The target is a DUF2384 domain-containing protein from an unclassified Pseudoalteromonas, possibly just one domain of it.

Target sequence: MRSVKMTNRKSKISNYDFMKIISNARVTKKSSPLEVINFIHMGVTINDLFKFANAIECDIDLITRALNTTKRKLISNSGARLNKQLSENAVEIARLTTIAMEYFADLKEWNEWLDKVHTQFNDKTPRSFIGSIRGRELIEQTIYSLKSQAILTIHQL

Starting minibinder: ETAFERLAERLRGKSLEEKLEIVRALLERLFYRAQNDPRSGYPSRSFAILVAELYARLRRRLRRERQ

All structures and outcomes here come from computer prediction, not measurement, and real binding may differ.

## Candidate 1: Two helices and a loop

What happens when the binder takes Gln35 to Ala, Tyr42 to Glu and Glu53 to Met? Computed binding goes up, and this becomes the current lead. In the loop, Glu42 trades the tyrosine's packing against the target's Lys12 and Ile13 for a hydrogen bond to Ser14, keeping the backbone bond to Tyr16. Met53 brings a nonpolar chain near the target's Ile151 and Ile154, and the binder's Leu50 now rests on target residues Tyr103 and Ala150. Ala35 makes little contact. No single mutation can take the credit.

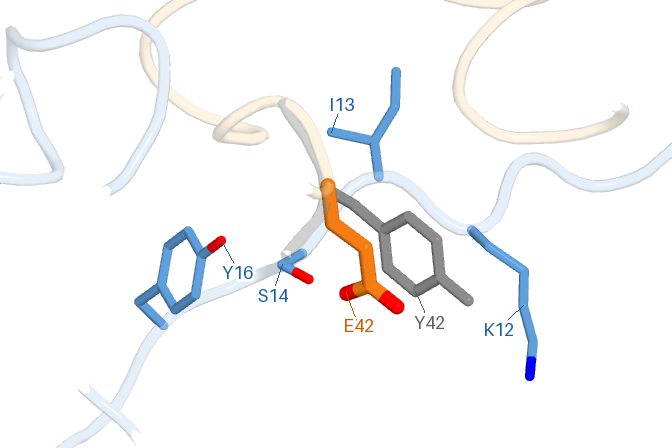
Tyr42 to Glu, with the old side chain gray, the new one orange and the target's Lys12, Ile13, Ser14 and Tyr16 blue. In every panel, a dashed line is a polar contact in that particular model; the discussion ignores those that don't recur across predictions.

## Candidate 2: Methionine in the first helix

How do Phe4 to Met and Glu28 to Ser fare? The modelled interaction gets much weaker. Phe4 spans the target's Tyr103, Ala150, Thr153 and Ile154, whereas methionine holds only Tyr103 and Ala150. The binder's Leu50 also loses its packing. Position 28 has no lasting contact either way, so losing the broad ring is the likelier cause.

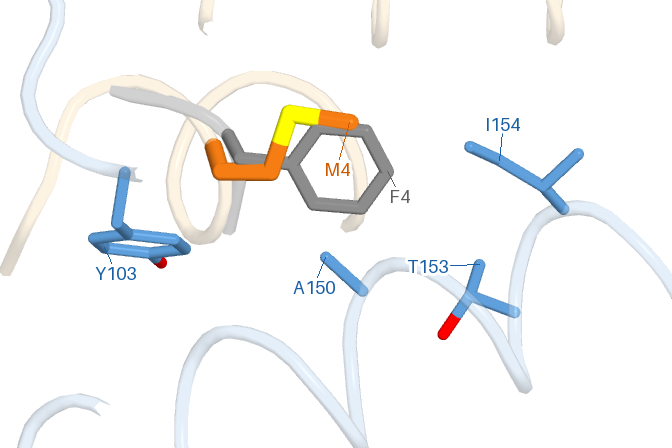
Phe4 to Met beside the target's Tyr103, Ala150, Thr153 and Ile154.

## Candidate 3: Moving charges

What follows from Phe31 to Arg, Glu42 to Asp and Arg45 to Leu? The predicted effect is strongly negative, and the binder shifts position. Arg31 gives up packing on the target's Ser11 and Ile13, a surface probably better suited to a nonpolar ring. Asp42 and Leu45 lose their predecessors' hydrogen bonds to the target's Ser14, and neighboring loop contacts go too.

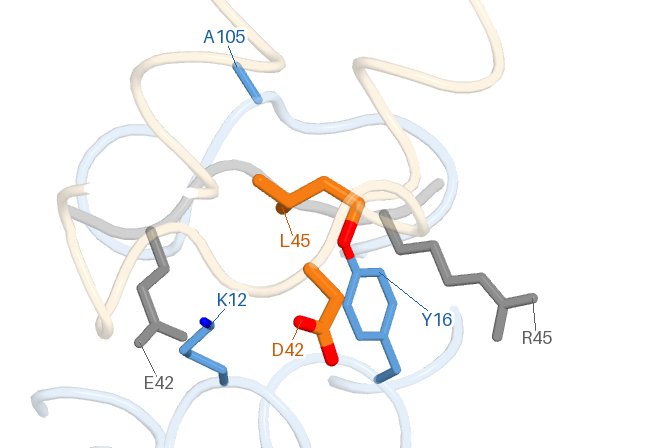
Glu42 to Asp and Arg45 to Leu near the target's Lys12, Tyr16 and Ala105, with the old binder laid onto the new pose.

## Candidate 4: The binder's N-terminal end

What do Glu1 to Met and Ala8 to Ile do? The pair is predicted to be helpful and joins the current lead. Ala8 only grazes the target's Thr153 and Leu157, while the larger isoleucine packs against Thr153. That added reach may explain the gain, although the binder's Phe4 lets go of Thr153 and some packing on the target's Leu157 is lost. Position 1 has no stable contact before or after.

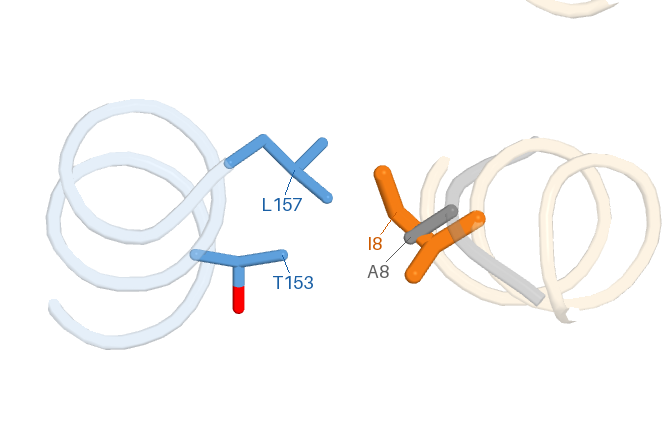
Ala8 to Ile beside the target's Thr153 and Leu157.

## Candidate 5: Leucine and alanine

Do Phe31 to Leu and Glu42 to Ala make a difference? Computed binding stays about level, so the current lead stands. Leucine covers the target's Ile13 as phenylalanine does. Ala42 drops the contacts with the target's Lys12 and Ser14 but keeps the backbone bond to Tyr16, suggesting that the glutamate side chain is dispensable.

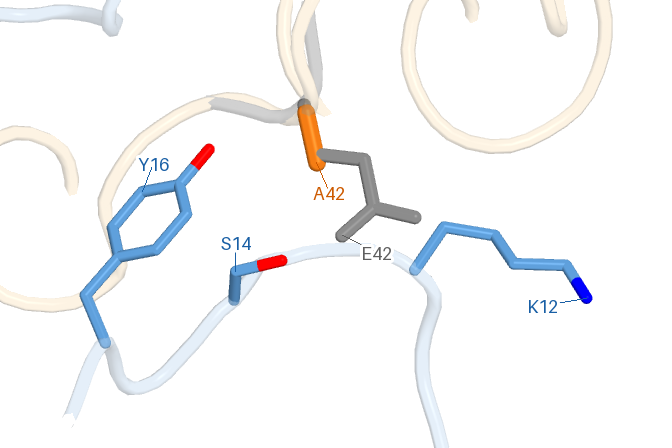
Glu42 to Ala near the target's Lys12, Ser14 and Tyr16.

## Candidate 6: An arginine in, an arginine out

What about Ala34 to Arg with Arg57 to Glu? The pair is predicted to be harmless, but is not adopted. Arg34 newly reaches the target's Asn8. Glu57 still leans on the target's Ile154 but loses arginine's hydrogen bonds to the backbone of Ile154 and His155, as expected for a side chain that cannot donate them. New packing on the target's Leu157 may compensate.

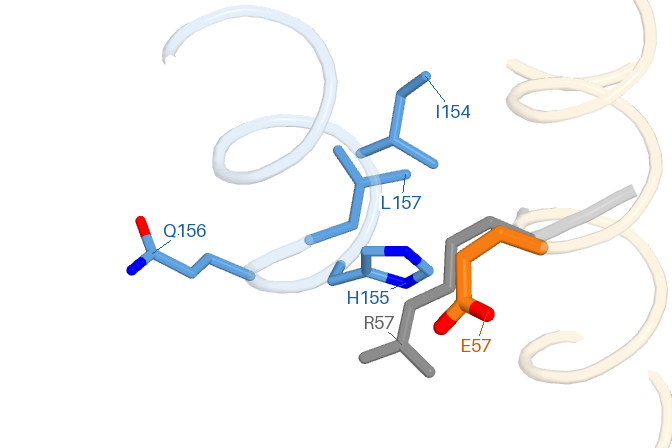
Arg57 to Glu beside the target's Ile154, His155, Gln156 and Leu157.

## Candidate 7: One larger, one smaller

How does the binder respond to Glu42 to Tyr and Leu54 to Ala? The modelled interaction barely changes, and neither mutation is kept. Tyr42 retains just the backbone bond to the target's Tyr16. Ala54 largely withdraws from the target's Ile154, but the binder's Met53 now packs there, perhaps covering the loss.

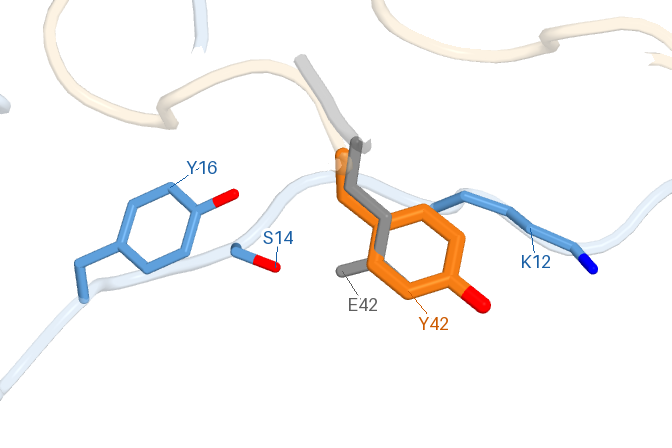
Glu42 to Tyr near the target's Lys12, Ser14 and Tyr16.

## Candidate 8: Small residues around the loop

What comes of Arg39 to Gly, Glu42 to Ala and Ser46 to Gly? The predicted effect is positive, and all three enter the current lead. Position 39 has no steady partner, Ala42 keeps only its backbone bond to the target's Tyr16, and Gly46 loosens contact with the target's Glu102. Elsewhere, the binder's Ala48 and Met53 settle onto the target's Ile13 and Ile154, respectively. The contacts do not clearly explain the gain, though glycine's flexibility may help the loop fit.

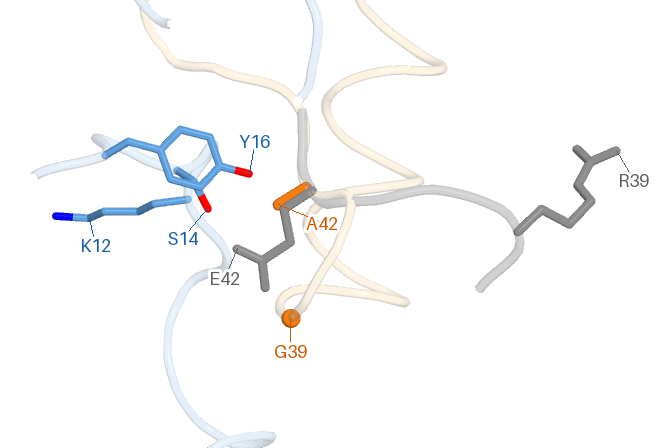
Glu42 to Ala and Arg39 to Gly, with the target's Lys12, Ser14 and Tyr16.

## Candidate 9: Three bulkier side chains

What is the effect of Ala35 to His, Ser44 to Val and Leu54 to Arg? Computed binding goes down sharply, and no reliable bound arrangement emerges. In the current lead, Ser44 nestles against the target's Tyr16 and Met101 and hydrogen-bonds to the backbone of Met101 and Phe104. Valine lacks the hydroxyl for this. Arg54 also puts a charge where leucine meets the target's Ile154, so either could be responsible. The replaced Ala35 only skims the target.

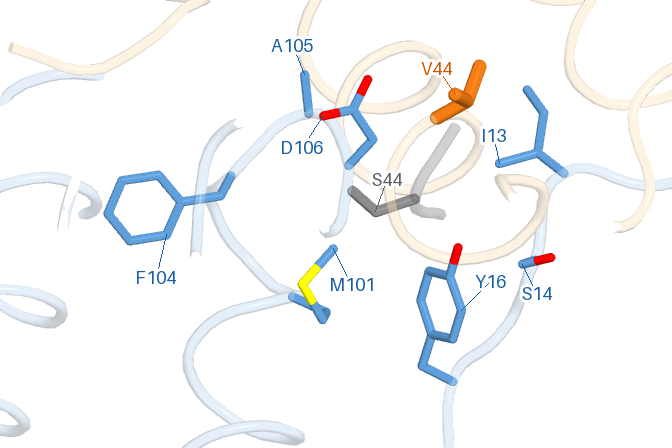
Ser44 to Val, laid onto the earlier design's pose, near the target's Tyr16, Met101, Phe104 and Ala105.

## Candidate 10: The start of the third helix

Where do Phe47 to Asn and Leu50 to Ala take the design? They are predicted to be very harmful, leaving the binder's placement uncertain. Phe47 normally lies against the target's Ala105, and Leu50 against its Tyr103 and Ala150. Shrinking both, and making one polar, probably removes too much hydrophobic surface.

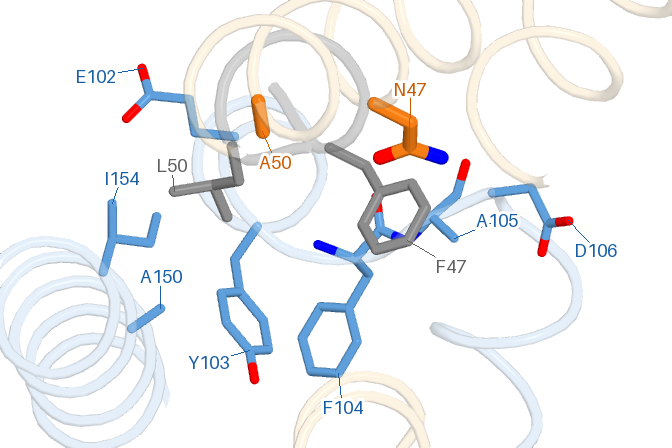
Phe47 to Asn and Leu50 to Ala, laid onto the earlier design's pose, near the target's Tyr103, Ala105 and Ala150.

## Candidate 11: A hydroxyl on the ring

How do Phe4 to Tyr, Glu5 to Asp and Arg57 to Glu compare with the current lead? The modelled interaction gets weaker. Tyr4 gains a hydrogen bond to the backbone of the target's Ala150 but loses packing on Ile154. Glu57 forfeits bonds to the backbone of the target's His155 and Leu157, while Asp5 stays peripheral. Since Glu57 is tolerated in candidate 6, the tyrosine is a plausible cause, though an unproven one.

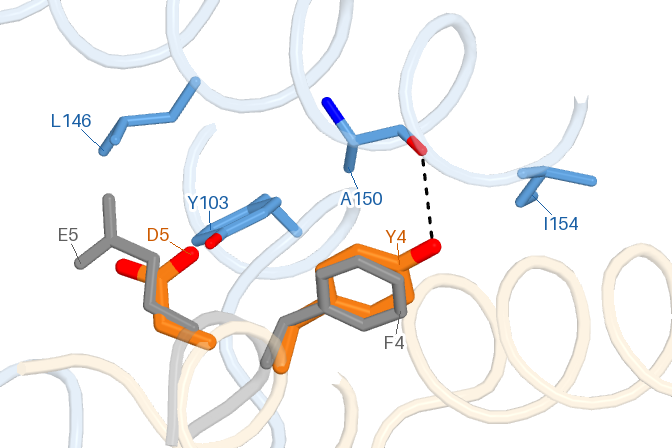
Phe4 to Tyr and Glu5 to Asp beside the target's Tyr103, Leu146, Ala150 and Ile154.

## Candidate 12: Three polar residues

What happens with Ala3 to Ser, Phe31 to His and Phe47 to Asn? The predicted effect is heavily negative, and the binder sits differently. Ser3 adds a hydrogen bond to the target's Glu109, His31 packs on its Met6 and Ile13, and Asn47 bonds to the backbone of its Tyr103 and Phe104. However, the binder's loop loses its backbone bonds to the target's Ser14 and Tyr16. The new polar contacts apparently cannot replace that fit.

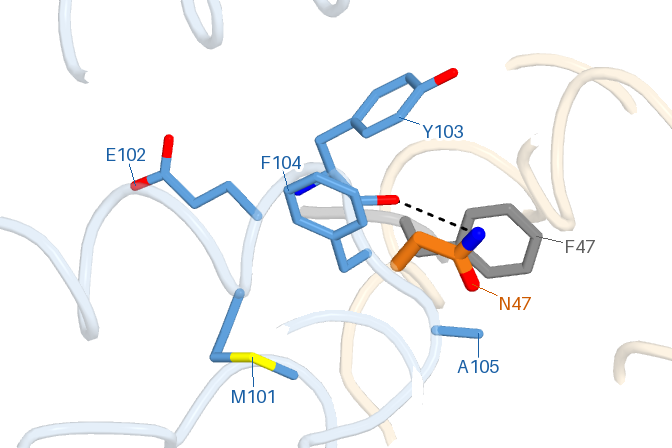
Phe47 to Asn beside the target's stretch from Met101 to Ala105.

## Candidate 13: A pair of phenylalanines

What do Leu50 to Phe and Met53 to Phe bring? Computed binding goes down. Phe50 keeps the target's Tyr103 and Ala150 and extends to Lys147 and Ile151, while Phe53 holds Ile154 but releases Ile151. The binder's Ala48 also leaves the target's Ile13. Two rigid rings may seat the helix less well than leucine and methionine do, despite Phe50's wider reach.

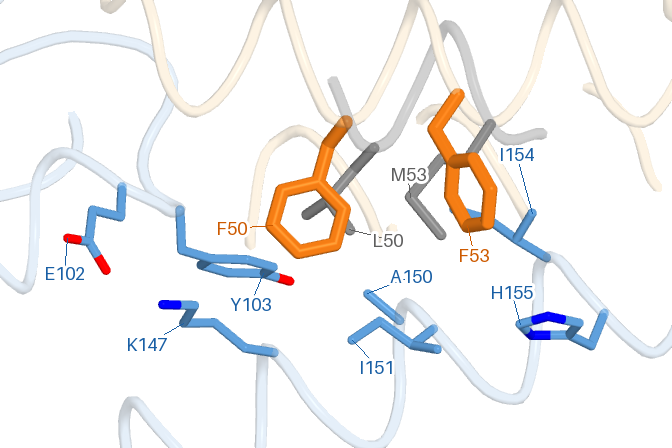
Leu50 to Phe and Met53 to Phe against the target's Tyr103, Lys147, Ala150, Ile151 and Ile154.

## Candidate 14: Basic side chains

How do Lys19 to Arg, Ala42 to Lys and Leu54 to Arg play out? The modelled interaction becomes far weaker, with the binder repositioned. Arg54 leaves the target's Ile154 for Ile13, Lys42 loses the backbone bond to the target's Tyr16, and position 19 stays marginal. Arg54 also appears in candidate 9, hinting that a long, charged side chain suits this hydrophobic spot poorly.

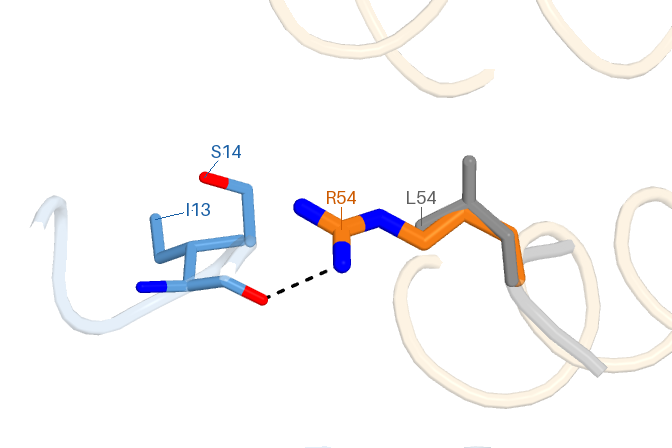
Leu54 to Arg near the target's Ile13 and Ser14, with the old binder laid onto the new pose.

## Candidate 15: An aromatic in the loop

Do Arg29 to Glu and Ala42 to Phe change the picture? The predicted effect is neutral, and the current lead remains. Position 29 has no stable contact with either charge. Phe42 packs on the target's Ala105 and Asp106, while the binder's Gly41 takes over backbone bonding to the target's Tyr16 and adds Ser14. The loop seems able to adjust.

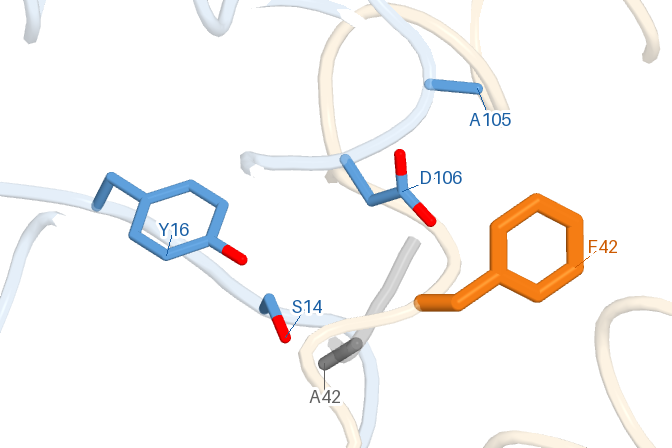
Ala42 to Phe among the target's Ser14, Tyr16, Ala105 and Asp106.

## Candidate 16: Adjacent positions

What results from Gly46 to Leu and Phe47 to Asn? Computed binding drops steeply. Leu46 presses on the target's Glu102 and Asn47 still meets its Ala105, so the contacts explain little. Every candidate carrying Asn47 fares much worse, which suggests that the phenylalanine matters, though it is never changed alone.

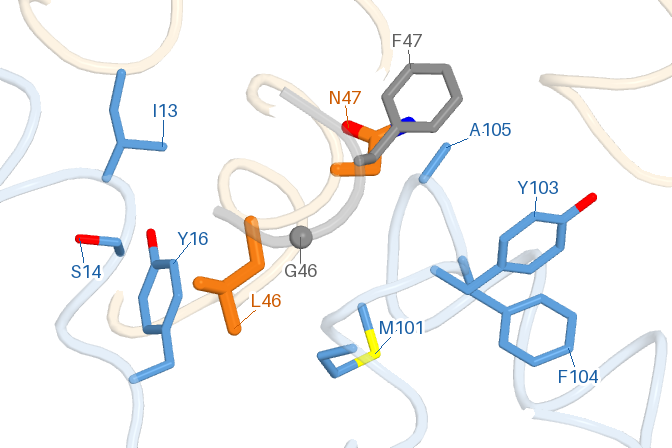
Phe47 to Asn and Gly46 to Leu near the target's Met101, Tyr103, Phe104 and Ala105.

## Candidate 17: Valine, lysine and asparagine

What is the verdict on Phe4 to Val, Arg33 to Lys and Pro43 to Asn? The combination is predicted to be highly harmful. Small Val4 keeps the target's Tyr103 but loses Ala150 and Ile154. Lys33 does not maintain arginine's salt bridge to the target's Asp106. Asn43 adds a backbone bond to the target's Lys12 but gives up proline's packing on Ile13. Any of these losses could contribute.

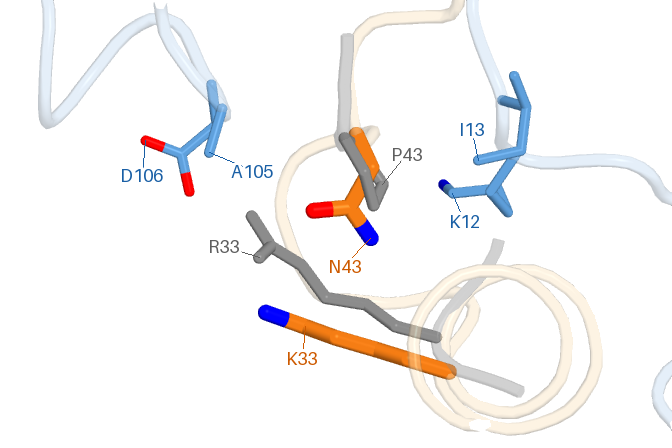
Pro43 to Asn and Arg33 to Lys near the target's Lys12, Ile13, Ala105 and Asp106.

## Candidate 18: Along the third helix

What do Ala48 to Ile, Arg57 to Lys and Arg64 to Ala amount to? Computed binding is essentially unchanged, and they are not carried forward. Ile48 touches the target's Ile13 as alanine does. Lysine, also a hydrogen-bond donor, keeps the bond to the target's His155 backbone and the packing on Ile154, though not the bond to Leu157. Position 64 has no lasting contact.

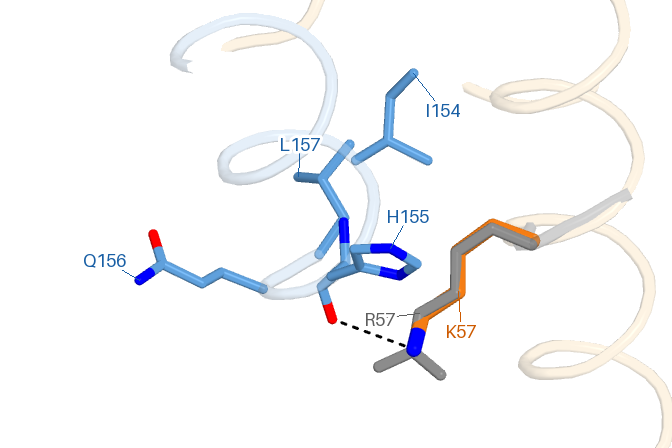
Arg57 to Lys beside the target's Ile154, His155, Gln156 and Leu157.

## What this target wants

The best design is candidate 8, which also carries the mutations of candidate 4 and, apart from Glu42, those of candidate 1. Its computed binding is far above the starting binder's, and its interface is predicted with confidence.

Final sequence: MTAFERLIERLRGKSLEEKLEIVRALLERLFYRAANDPGSGAPSRGFAILVAMLYARLRRRLRRERQ

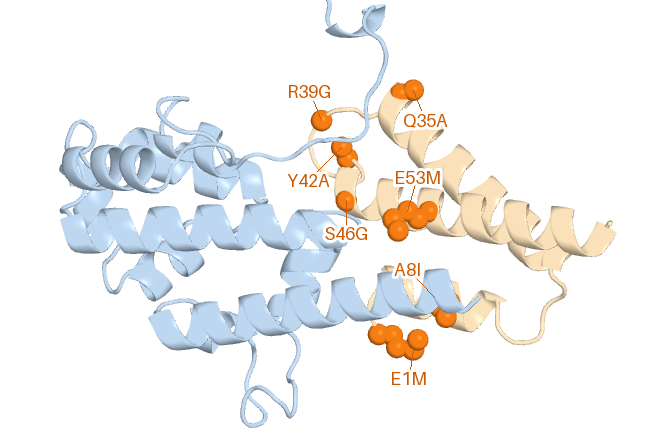
The final complex, with the target pale blue, the binder pale orange and side chains that differ from the start as orange spheres.

The predictions favor hydrophobic cover for the target's Tyr103, Ala150, Ile151, Thr153 and Ile154, supplied by the binder's Phe4, Ile8, Leu50, Met53 and Leu54. They also favor Phe47 against the target's Ala105, and phenylalanine or leucine at binder position 31 against the target's Ile13.

The binder's loop is best left with its backbone bonds to the target's Ser14 and Tyr16, with Pro43 for packing and Ser44 as a small hydrogen-bond donor. The leading model also has glycines at binder positions 39 and 46, and Arg33 paired with the target's Asp106. Binder position 42 accepts alanine, glutamate, tyrosine or phenylalanine, and position 57 has some latitude.

Because mutations always come in groups, the warnings are inferences. The predictions argue against replacing the binder's Phe4, Ser44 or Phe47, putting arginine at 31 or 54, or placing rings at both 50 and 53.